Fitting a Nanobody to a Greasy Surface Ringed with Acids

A binding site that is partly oily and partly acidic sets two problems at once. Its hydrophobic patches reward side chains that fill space and shed water, while its carboxylates reward positive charge or hydrogen bonding and penalize a second negative charge brought close. A good binder must put each kind of side chain in the right place. The target here, a bacterial CENP-V/GFA domain-containing protein, has such a site, and the binder is a nanobody. The structures and binding outcomes described here all come from computed predictions; none was measured in a laboratory.

Target sequence, possibly one domain of the full protein: MKFTGQCVCGGVTWTVDGEAVSQFYCHCRSCQKATSAPAVAIAIFPASDVAFSGQPASLSITGEEGAAARLYCAGCGTRVANKPGAEGFTELLAMFPPLCDSTDWFQPSMHLFYEESGIEVSDKLPKYLDMPEAFGGSGKTL

Starting nanobody: QVQLVESGGGLVQAGGSLRLSCAASGSSGRIFFMGWYRQAPGKQRELVAAIYLSDKIKYADSVKGRFTLSRDNAKNTVYLQMNSLKPEDTAVYYCNVFVQREYWGQGTQVTVSS

The predicted pose of the binder on its target:
């Protein structure tokens, strides 16, 4: 599967060639603050499946080398990806499906950090209070 | 739709060994996580050992040096070799696999008698 996307100004573009490892909506307060949205659509890919043009800038979340980072367009401020910092996730990228040129491929399987949500969602997807146990969470759902 | 088949549990004397296996069938995506959790009566479920997509393996401190996790990628199967078993290892052991969503096995009882 292959698709493309770009930031608001077009200065950073990307191609993704592969299948997502995980697809979900994140309701955590950090995502809400970072986007001014009540929840964020996220798809996780191996970093090797993603190619950027117009090198994105990087902002470390903790300032530590190898830590989680936000990737953004320095020209327009669009948040184009996140590098997860958690153990086992270091060669993955979190991509944001609505920035891609097509979103038909996006098939989320769950909601994360739903206990922090300010909205009620009535779909049939499992709503994790935090995360599945495989992600290091409690595994608890509503 | 993923199906998990667990085997290898049972009753063993302290100091003995067991090997658990968990085979995932019906997977249509990349497996992010395969591993084992355990739950003793009255306790919270805890991670024992897991392998990530990156091939990194994580062990609980209580089992390091005694338990070995391995994977057969051709069969989508993970094995947990449990050596030098202690009564404290008595629990129901659950296979956990993440491929697009989280899947759990039904659990296999491991009982270590003193």
């Amino acid at each position: 599967m292959k698709f493309t996307g770009q930031c608001v100004c077009g200065g950073v573009t990307w191609t993704v060639d592969g299948e997502a490892v995980s697809q979900f909506y994140c309701h955590c307060r950090s995502c809400q603050k970072a986007t001014s949205a009540p929840a964020v659509a996220i798809a996780i890919f191996p970093a090797s499946d993603v190619a950027f043009s117009g090198q994105p800038a990087s902002l470390s979340i903790t300032g530590e080398e190898g830590a989680a980072a936000r990737l953004y367009c320095a020209g327009c401020g669009t948040r184009v990806a996140n590098k997860p910092g958690a153990e086992g996730f270091t060669e993955l990228l979190a991509m944001f499906p609505p920035l891609c040129d097509s979103t038909d491929w996006f098939q989320p399987s769950m909601h994360l950090f739903y206990e922090e949500s300010g909205i009620e969602v009535s779909d049939k997807l499992p709503k994790y209070l935090d995360m599945p146990e495989a992600f290091g969470g409690s595994g608890k759902t509503l | 739709q993923v199906q998990l088949v667990e085997s290898g549990g049972g009753l063993v004397q302290a100091g003995g060994s067991l090997r658990l296996s968990c085979a995932a069938s019906g997977s249509s995506g990349r497996i992010f996580f395969m591993g084992w959790y355990r739950q003793a009566p009255g306790k919270q479920r805890e991670l024992v050992a897991a392998i990530y997509l990156s091939d990194k393996i994580k062990y609980a401190d209580s089992v390091k040096g005694r338990f070995t996790l391995s994977r057969d990628n051709a069969k989508n199967t993970v094995y947990l070799q449990m050596n030098s078993l202690k009564p404290e290892d008595t629990a129901v052991y659950y296979c956990n696999v993440f491929v697009q969503r989280e899947y759990w096995g039904q659990g296999t009882q491991v009982t270590v008698s003193s």

Residues are numbered sequentially along each chain, not by an antibody scheme. On the target, V21, F89, L92, M110, A134 and F135 offer hydrophobic surface, while D49, E87, E91 and E133 supply negative charge. In the starting model, the binder's F32 (CDR1) lies against V21, F89, L92 and F135, and its F98 (CDR3) against S22, M110, A134 and F135. Binder R30 pairs with target D49, K56 with E87, and the framework residue R45 with E133. This design is the first parent.

Trial 1. The replacement is F98W, in CDR3. F98W and predicted binding to the target: steeply downward. The parent's F98 rests on target S22, M110, A134 and F135; for W98 the model offers no placement that can be trusted. Tryptophan is also aromatic but larger, so a plausible inference is that the space here does not suit the extra bulk. The parent stays as it was.

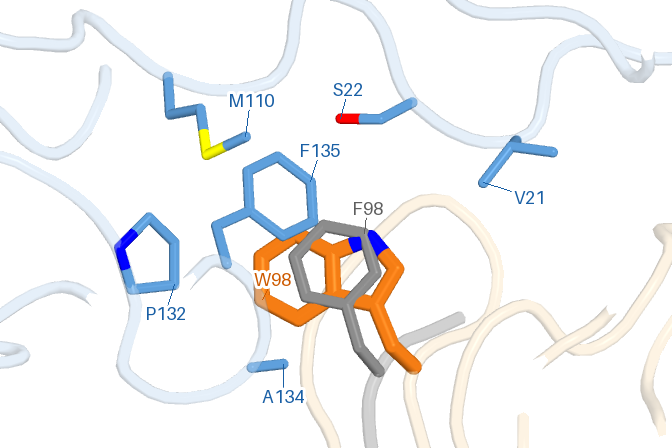
F98W, with the old side chain in gray, the new one in orange, and target residues V21, S22, M110, P132, A134 and F135 in blue. These views use one predicted model apiece and draw its polar contacts as dashes; the text goes by what most predictions agree on, which may be fewer bonds.

Trial 2. The replacements are F33I + F98I, in CDR1 and CDR3. If you make F33I + F98I in this binder, predicted binding to the target goes down, by a wide margin. In the parent, F33 touches target A134, and F98 covers S22, M110, A134 and F135. Neither isoleucine is placed with confidence. Loss of the aromatic ring at 98 may contribute, but the pair cannot show which replacement matters. The parent is retained.

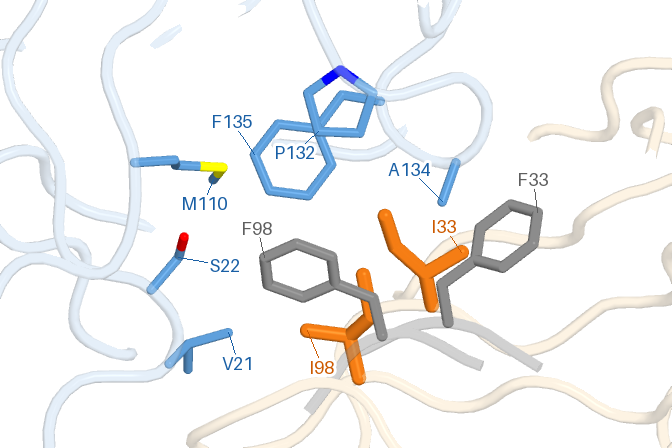
F33I + F98I, shown with target residues V21, S22, M110, P132, A134 and F135.

Trial 3. The replacement is F33I alone, in CDR1. With F33I, the association of this binder with the target is predicted to improve. Where F33 met only A134, I33 reaches F89, A134 and F135 on the target. The likely gain is broader hydrophobic contact, and it comes despite two losses elsewhere: the salt bridge from K56 to E87 and the contact of F98 with S22. The result also suggests that isoleucine at 33 was not what spoiled the previous pair. F33I is carried forward in the new parent.

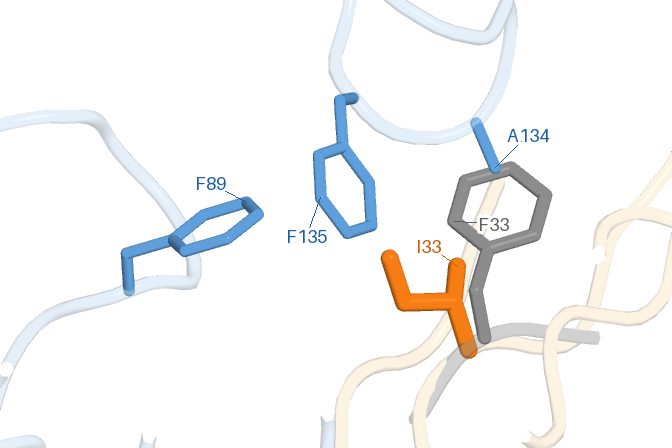
F33I, shown with target residues F89, A134 and F135.

Trial 4. The replacement is F98P, in CDR3. F98P and predicted binding to the target: downward, and far. F98 in the current parent sits against M110, A134 and F135; P98 has no reliable modelled position. Proline is smaller and has no aromatic ring, so it probably cannot replace the hydrophobic surface that phenylalanine supplies. The parent does not change.

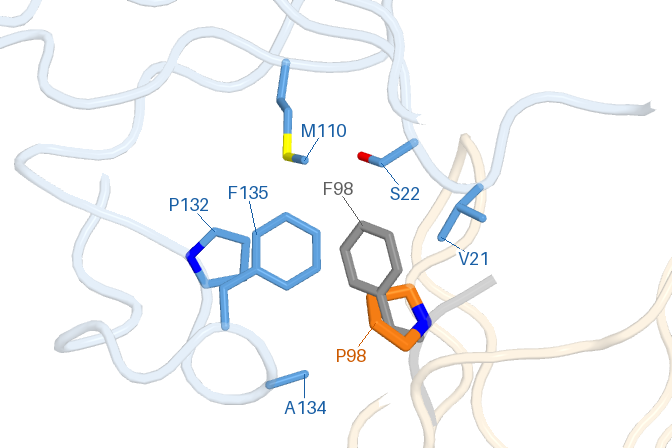
F98P, shown with target residues V21, S22, M110, P132, A134 and F135.

Trial 5. The replacement is F98L, in CDR3. If you make F98L in this binder, predicted binding to the target drops heavily. The phenylalanine's contacts with M110, A134 and F135 give way to a leucine whose placement is uncertain. Leucine is hydrophobic too, which suggests that greasiness alone is not enough here and that the aromatic ring counts. The parent is kept.

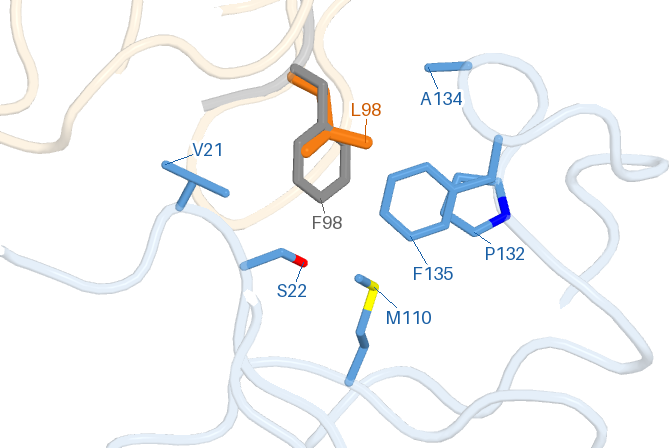
F98L, shown with target residues V21, S22, M110, P132, A134 and F135.

Trial 6. The replacements are F32L + K56S, in CDR1 and CDR2. With F32L + K56S, the association of this binder with the target is predicted to improve. L32 keeps the contacts with target V21, F89 and F135 but gives up L92. K56 had no lasting contact in this parent, and S56 only grazes G88. Elsewhere, F98 regains S22. Leucine evidently remains greasy enough for its patch, but the two replacements were made together, so neither can be given the credit. Both enter the new parent.

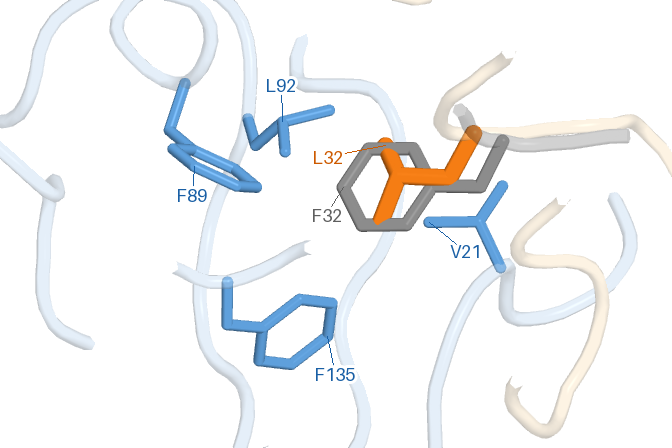
F32L from the pair F32L + K56S, shown with target residues V21, F89, L92 and F135.

Trial 7. The replacement is again F98L, now in the updated parent. F98L and predicted binding to the target: sharply downward. F98 here contacts S22, M110, A134 and F135, and once more the leucine cannot be positioned with confidence. The inference from the earlier attempt still fits: an aliphatic side chain does not stand in for the aromatic one. The parent remains in place.

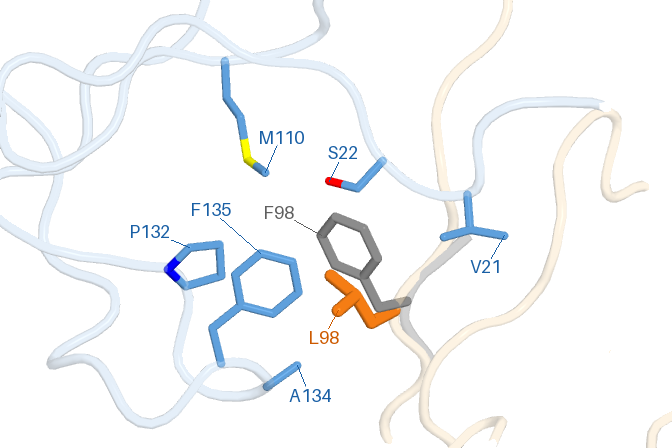
F98L, with the variant laid onto the earlier design's pose, beside target residues V21, S22, M110, P132, A134 and F135.

Trial 8. The replacement is K58E, in CDR2. If you make K58E in this binder, predicted binding to the target goes down, plainly though not drastically. K58 makes only slight contact with target E87, but its positive charge suits that neighbor. E58 puts a negative charge near another one, and repulsion is the likely cost. The parent carries on without it.

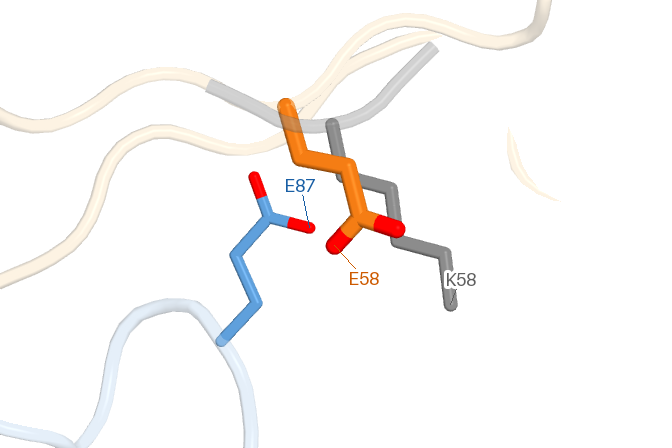
K58E, shown with target residue E87.

Trial 9. The replacement is S56R, in CDR2. With S56R, the association of this binder with the target is predicted to deteriorate badly. S56 just grazes G88, whereas R56 finds no lasting partner on the target, and F98 loses S22. A long charged side chain may simply be poorly accommodated here, although these small contact changes do not fully account for so large a drop. The serine stays in the parent.

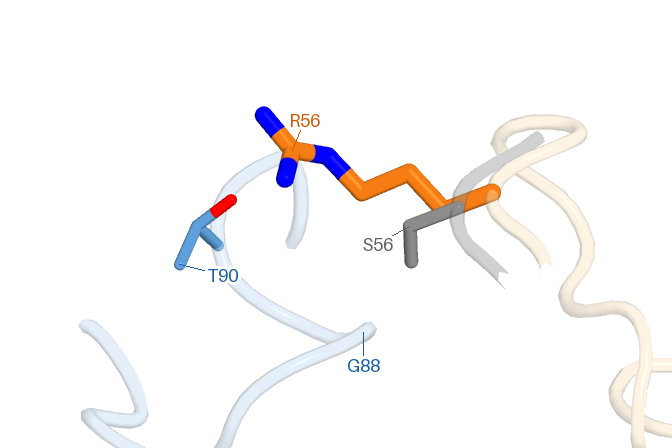
S56R, shown with target residues G88 and T90.

Trial 10. The replacement is V99A, in CDR3, next to F98. V99A and predicted binding to the target: upward. Neither the valine nor the alanine makes a lasting contact with the target, so the contacts do not explain the gain. An indirect effect within the binder is possible, but nothing here demonstrates one. V99A joins the new parent.

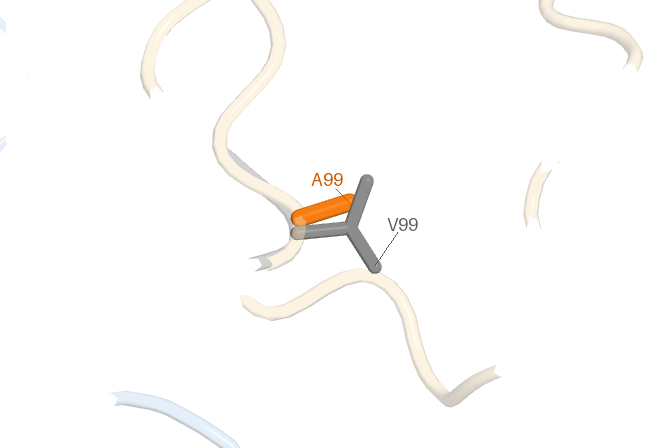
V99A, where no target residue lies close enough to be drawn.

Trial 11. The replacements are R30P + I33V, both in CDR1. If you make R30P + I33V in this binder, predicted binding to the target falls a long way. In the parent, the side chain of R30 forms a salt bridge with D49, hydrogen-bonds to the backbone of E19, and lies against V21 and P46. P30 only brushes E19, A20 and V21. V33 keeps F89 but loses A134 and F135. Proline has no charge to offer D49, and valine is smaller than isoleucine; either change could be costly, and the trial does not separate them. The parent stands.

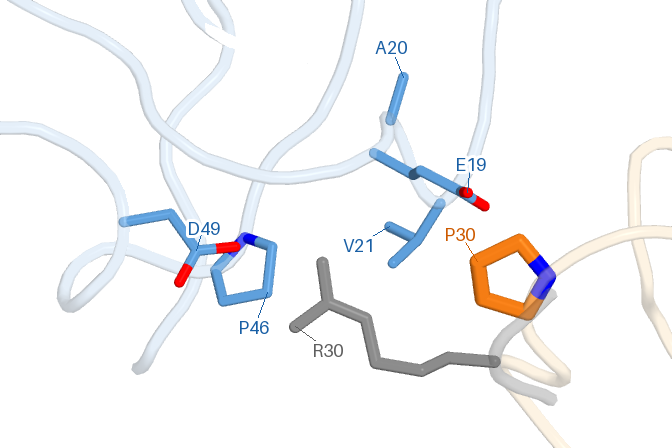
R30P from the pair R30P + I33V, shown with target residues E19, A20, V21, P46 and D49.

Trial 12. The replacement is S54D, in CDR2. With S54D, the association of this binder with the target is predicted to worsen greatly. S54 lightly touches G88 and E91. D54 settles against G88 but brings its negative charge close to that of E91, and K58 loses its contact with E87. Repulsion between the two acids is the probable reason. The parent is unaltered.

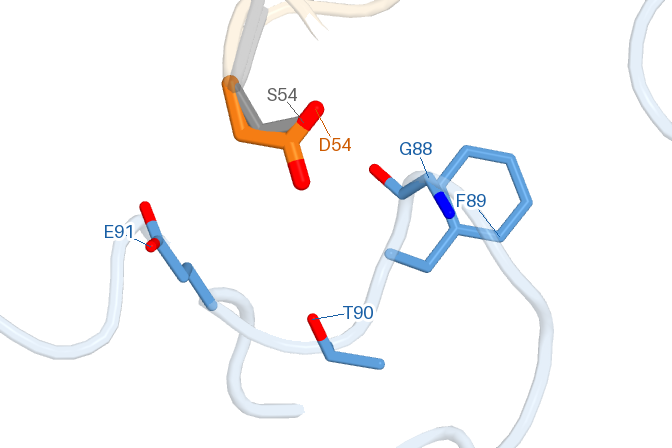
S54D, shown with target residues G88, F89, T90 and E91.

Trial 13. The replacements are L32V + E102R, in CDR1 and CDR3. L32V + E102R and predicted binding to the target: strongly downward. L32 covers V21, F89 and F135; E102 lies against P132 and E133, and its side chain hydrogen-bonds to the backbone of E133 and A134. Neither new side chain has a dependable position. Valine offers less hydrophobic surface than leucine, which may be part of the cost, but the effects of the two changes cannot be told apart. The parent is preserved.

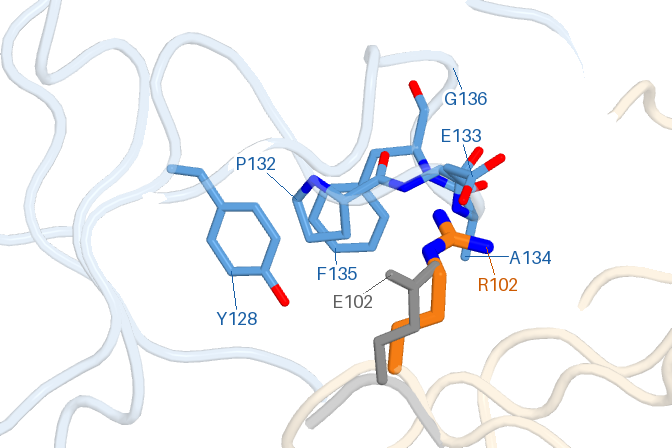
E102R from the pair L32V + E102R, with the variant laid onto the earlier design's pose, beside target residues Y128, P132, E133, A134, F135 and G136.

Trial 14. The replacements are Y52P + L53N, neighbors in CDR2. If you make Y52P + L53N in this binder, predicted binding to the target goes down severely. Y52 lies against G88 and F89, while L53 makes light contact with V21, P46 and L92. The model does not place either new residue securely. The pair removes an aromatic ring and a greasy side chain from a largely hydrophobic area, a likely but unseparated cost. The parent is not replaced.

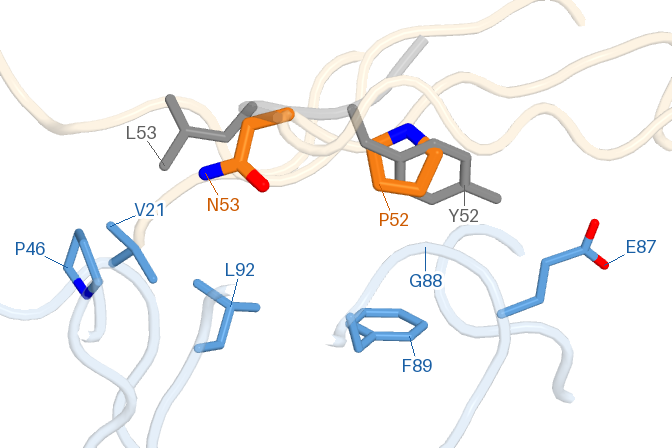
Y52P + L53N, shown with target residues V21, P46, E87, G88, F89 and L92.

Trial 15. The replacement is F98L, tested in the parent that now carries V99A. With F98L, the association of this binder with the target is predicted to deteriorate markedly. This time the leucine has a modelled position, against P132, A134 and F135, but S22 and M110 are lost. R101 gains P126, while Q100 loses its side-chain hydrogen bond to the backbone of A20. Leucine, smaller and without a ring, seems unable to cover the same surface. The parent keeps F98.

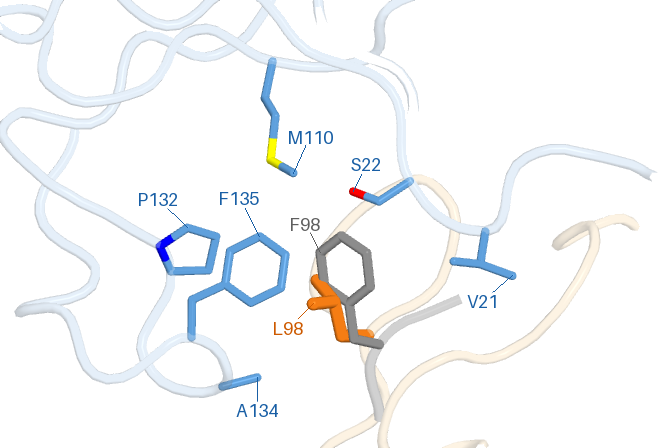
F98L in the parent carrying V99A, shown with target residues V21, S22, M110, P132, A134 and F135.

Trial 16. The replacement is L53Q, in CDR2. L53Q and predicted binding to the target: downward by a large margin. L53 lightly touches V21, P46 and L92; Q53 retains only the slight contacts with P46 and L92. A polar side chain is probably a poor match for these hydrophobic neighbors. The parent is unchanged.

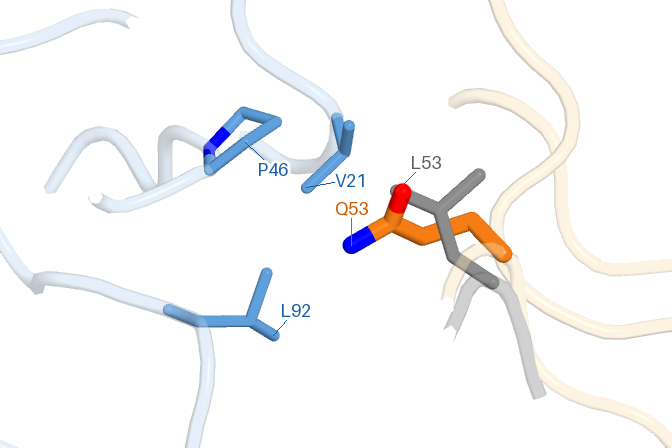
L53Q, shown with target residues V21, P46 and L92.

The best design overall is therefore the parent that emerged from trial 10. It differs from the starting nanobody by F32L, F33I, K56S and V99A, and its predicted binding is far better than the start's. Its interface is modelled with confidence.

Final nanobody: QVQLVESGGGLVQAGGSLRLSCAASGSSGRILIMGWYRQAPGKQRELVAAIYLSDSIKYADSVKGRFTLSRDNAKNTVYLQMNSLKPEDTAVYYCNVFAQREYWGQGTQVTVSS

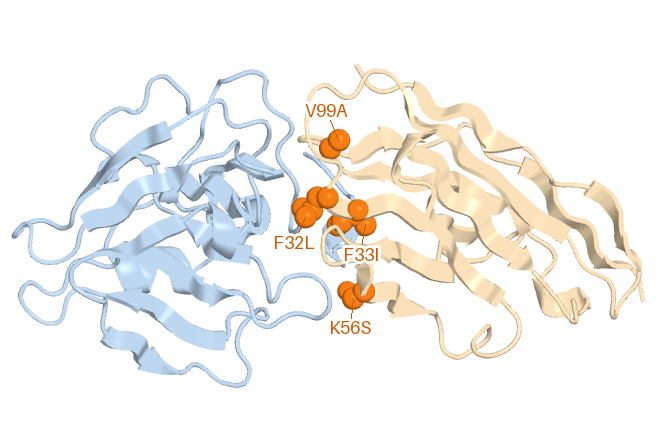
The whole final complex, with the target in pale blue, the binder in pale orange, and the side chains that differ from the start as orange spheres.

What this target wants, as far as the predictions can say, is a hydrophobic core flanked by well-placed polar and charged groups. Position 98 is the most thoroughly tested. The predictions favor phenylalanine there, against S22, M110, A134 and F135: tryptophan, proline and leucine all fare much worse, as does isoleucine in a pair. Position 33 favors isoleucine over phenylalanine, and valine looks less suitable, though it was tried only alongside R30P. Leucine serves well at 32, but its separate contribution is unknown. At 53, leucine is preferred to glutamine, and an aromatic residue at 52 appears worth keeping, though that rests on a paired trial.

Around this core, the model supports arginine at 30 facing D49, lysine at 58 near E87, and glutamate at 102 hydrogen-bonding to the backbone of E133 and A134. The evidence for 30 and 102 again comes from pairs. The framework residues Y37, R45 and W104 all meet E133 in the final model, but none was varied, so their importance is untested.

The predictions advise against adding acids at 54 or 58, where E91 and E87 lie close by. They also disfavor arginine at 56, where serine is the better choice. Alanine at 99 is favored for reasons the contacts do not reveal, a reminder that a residue can matter without touching the target.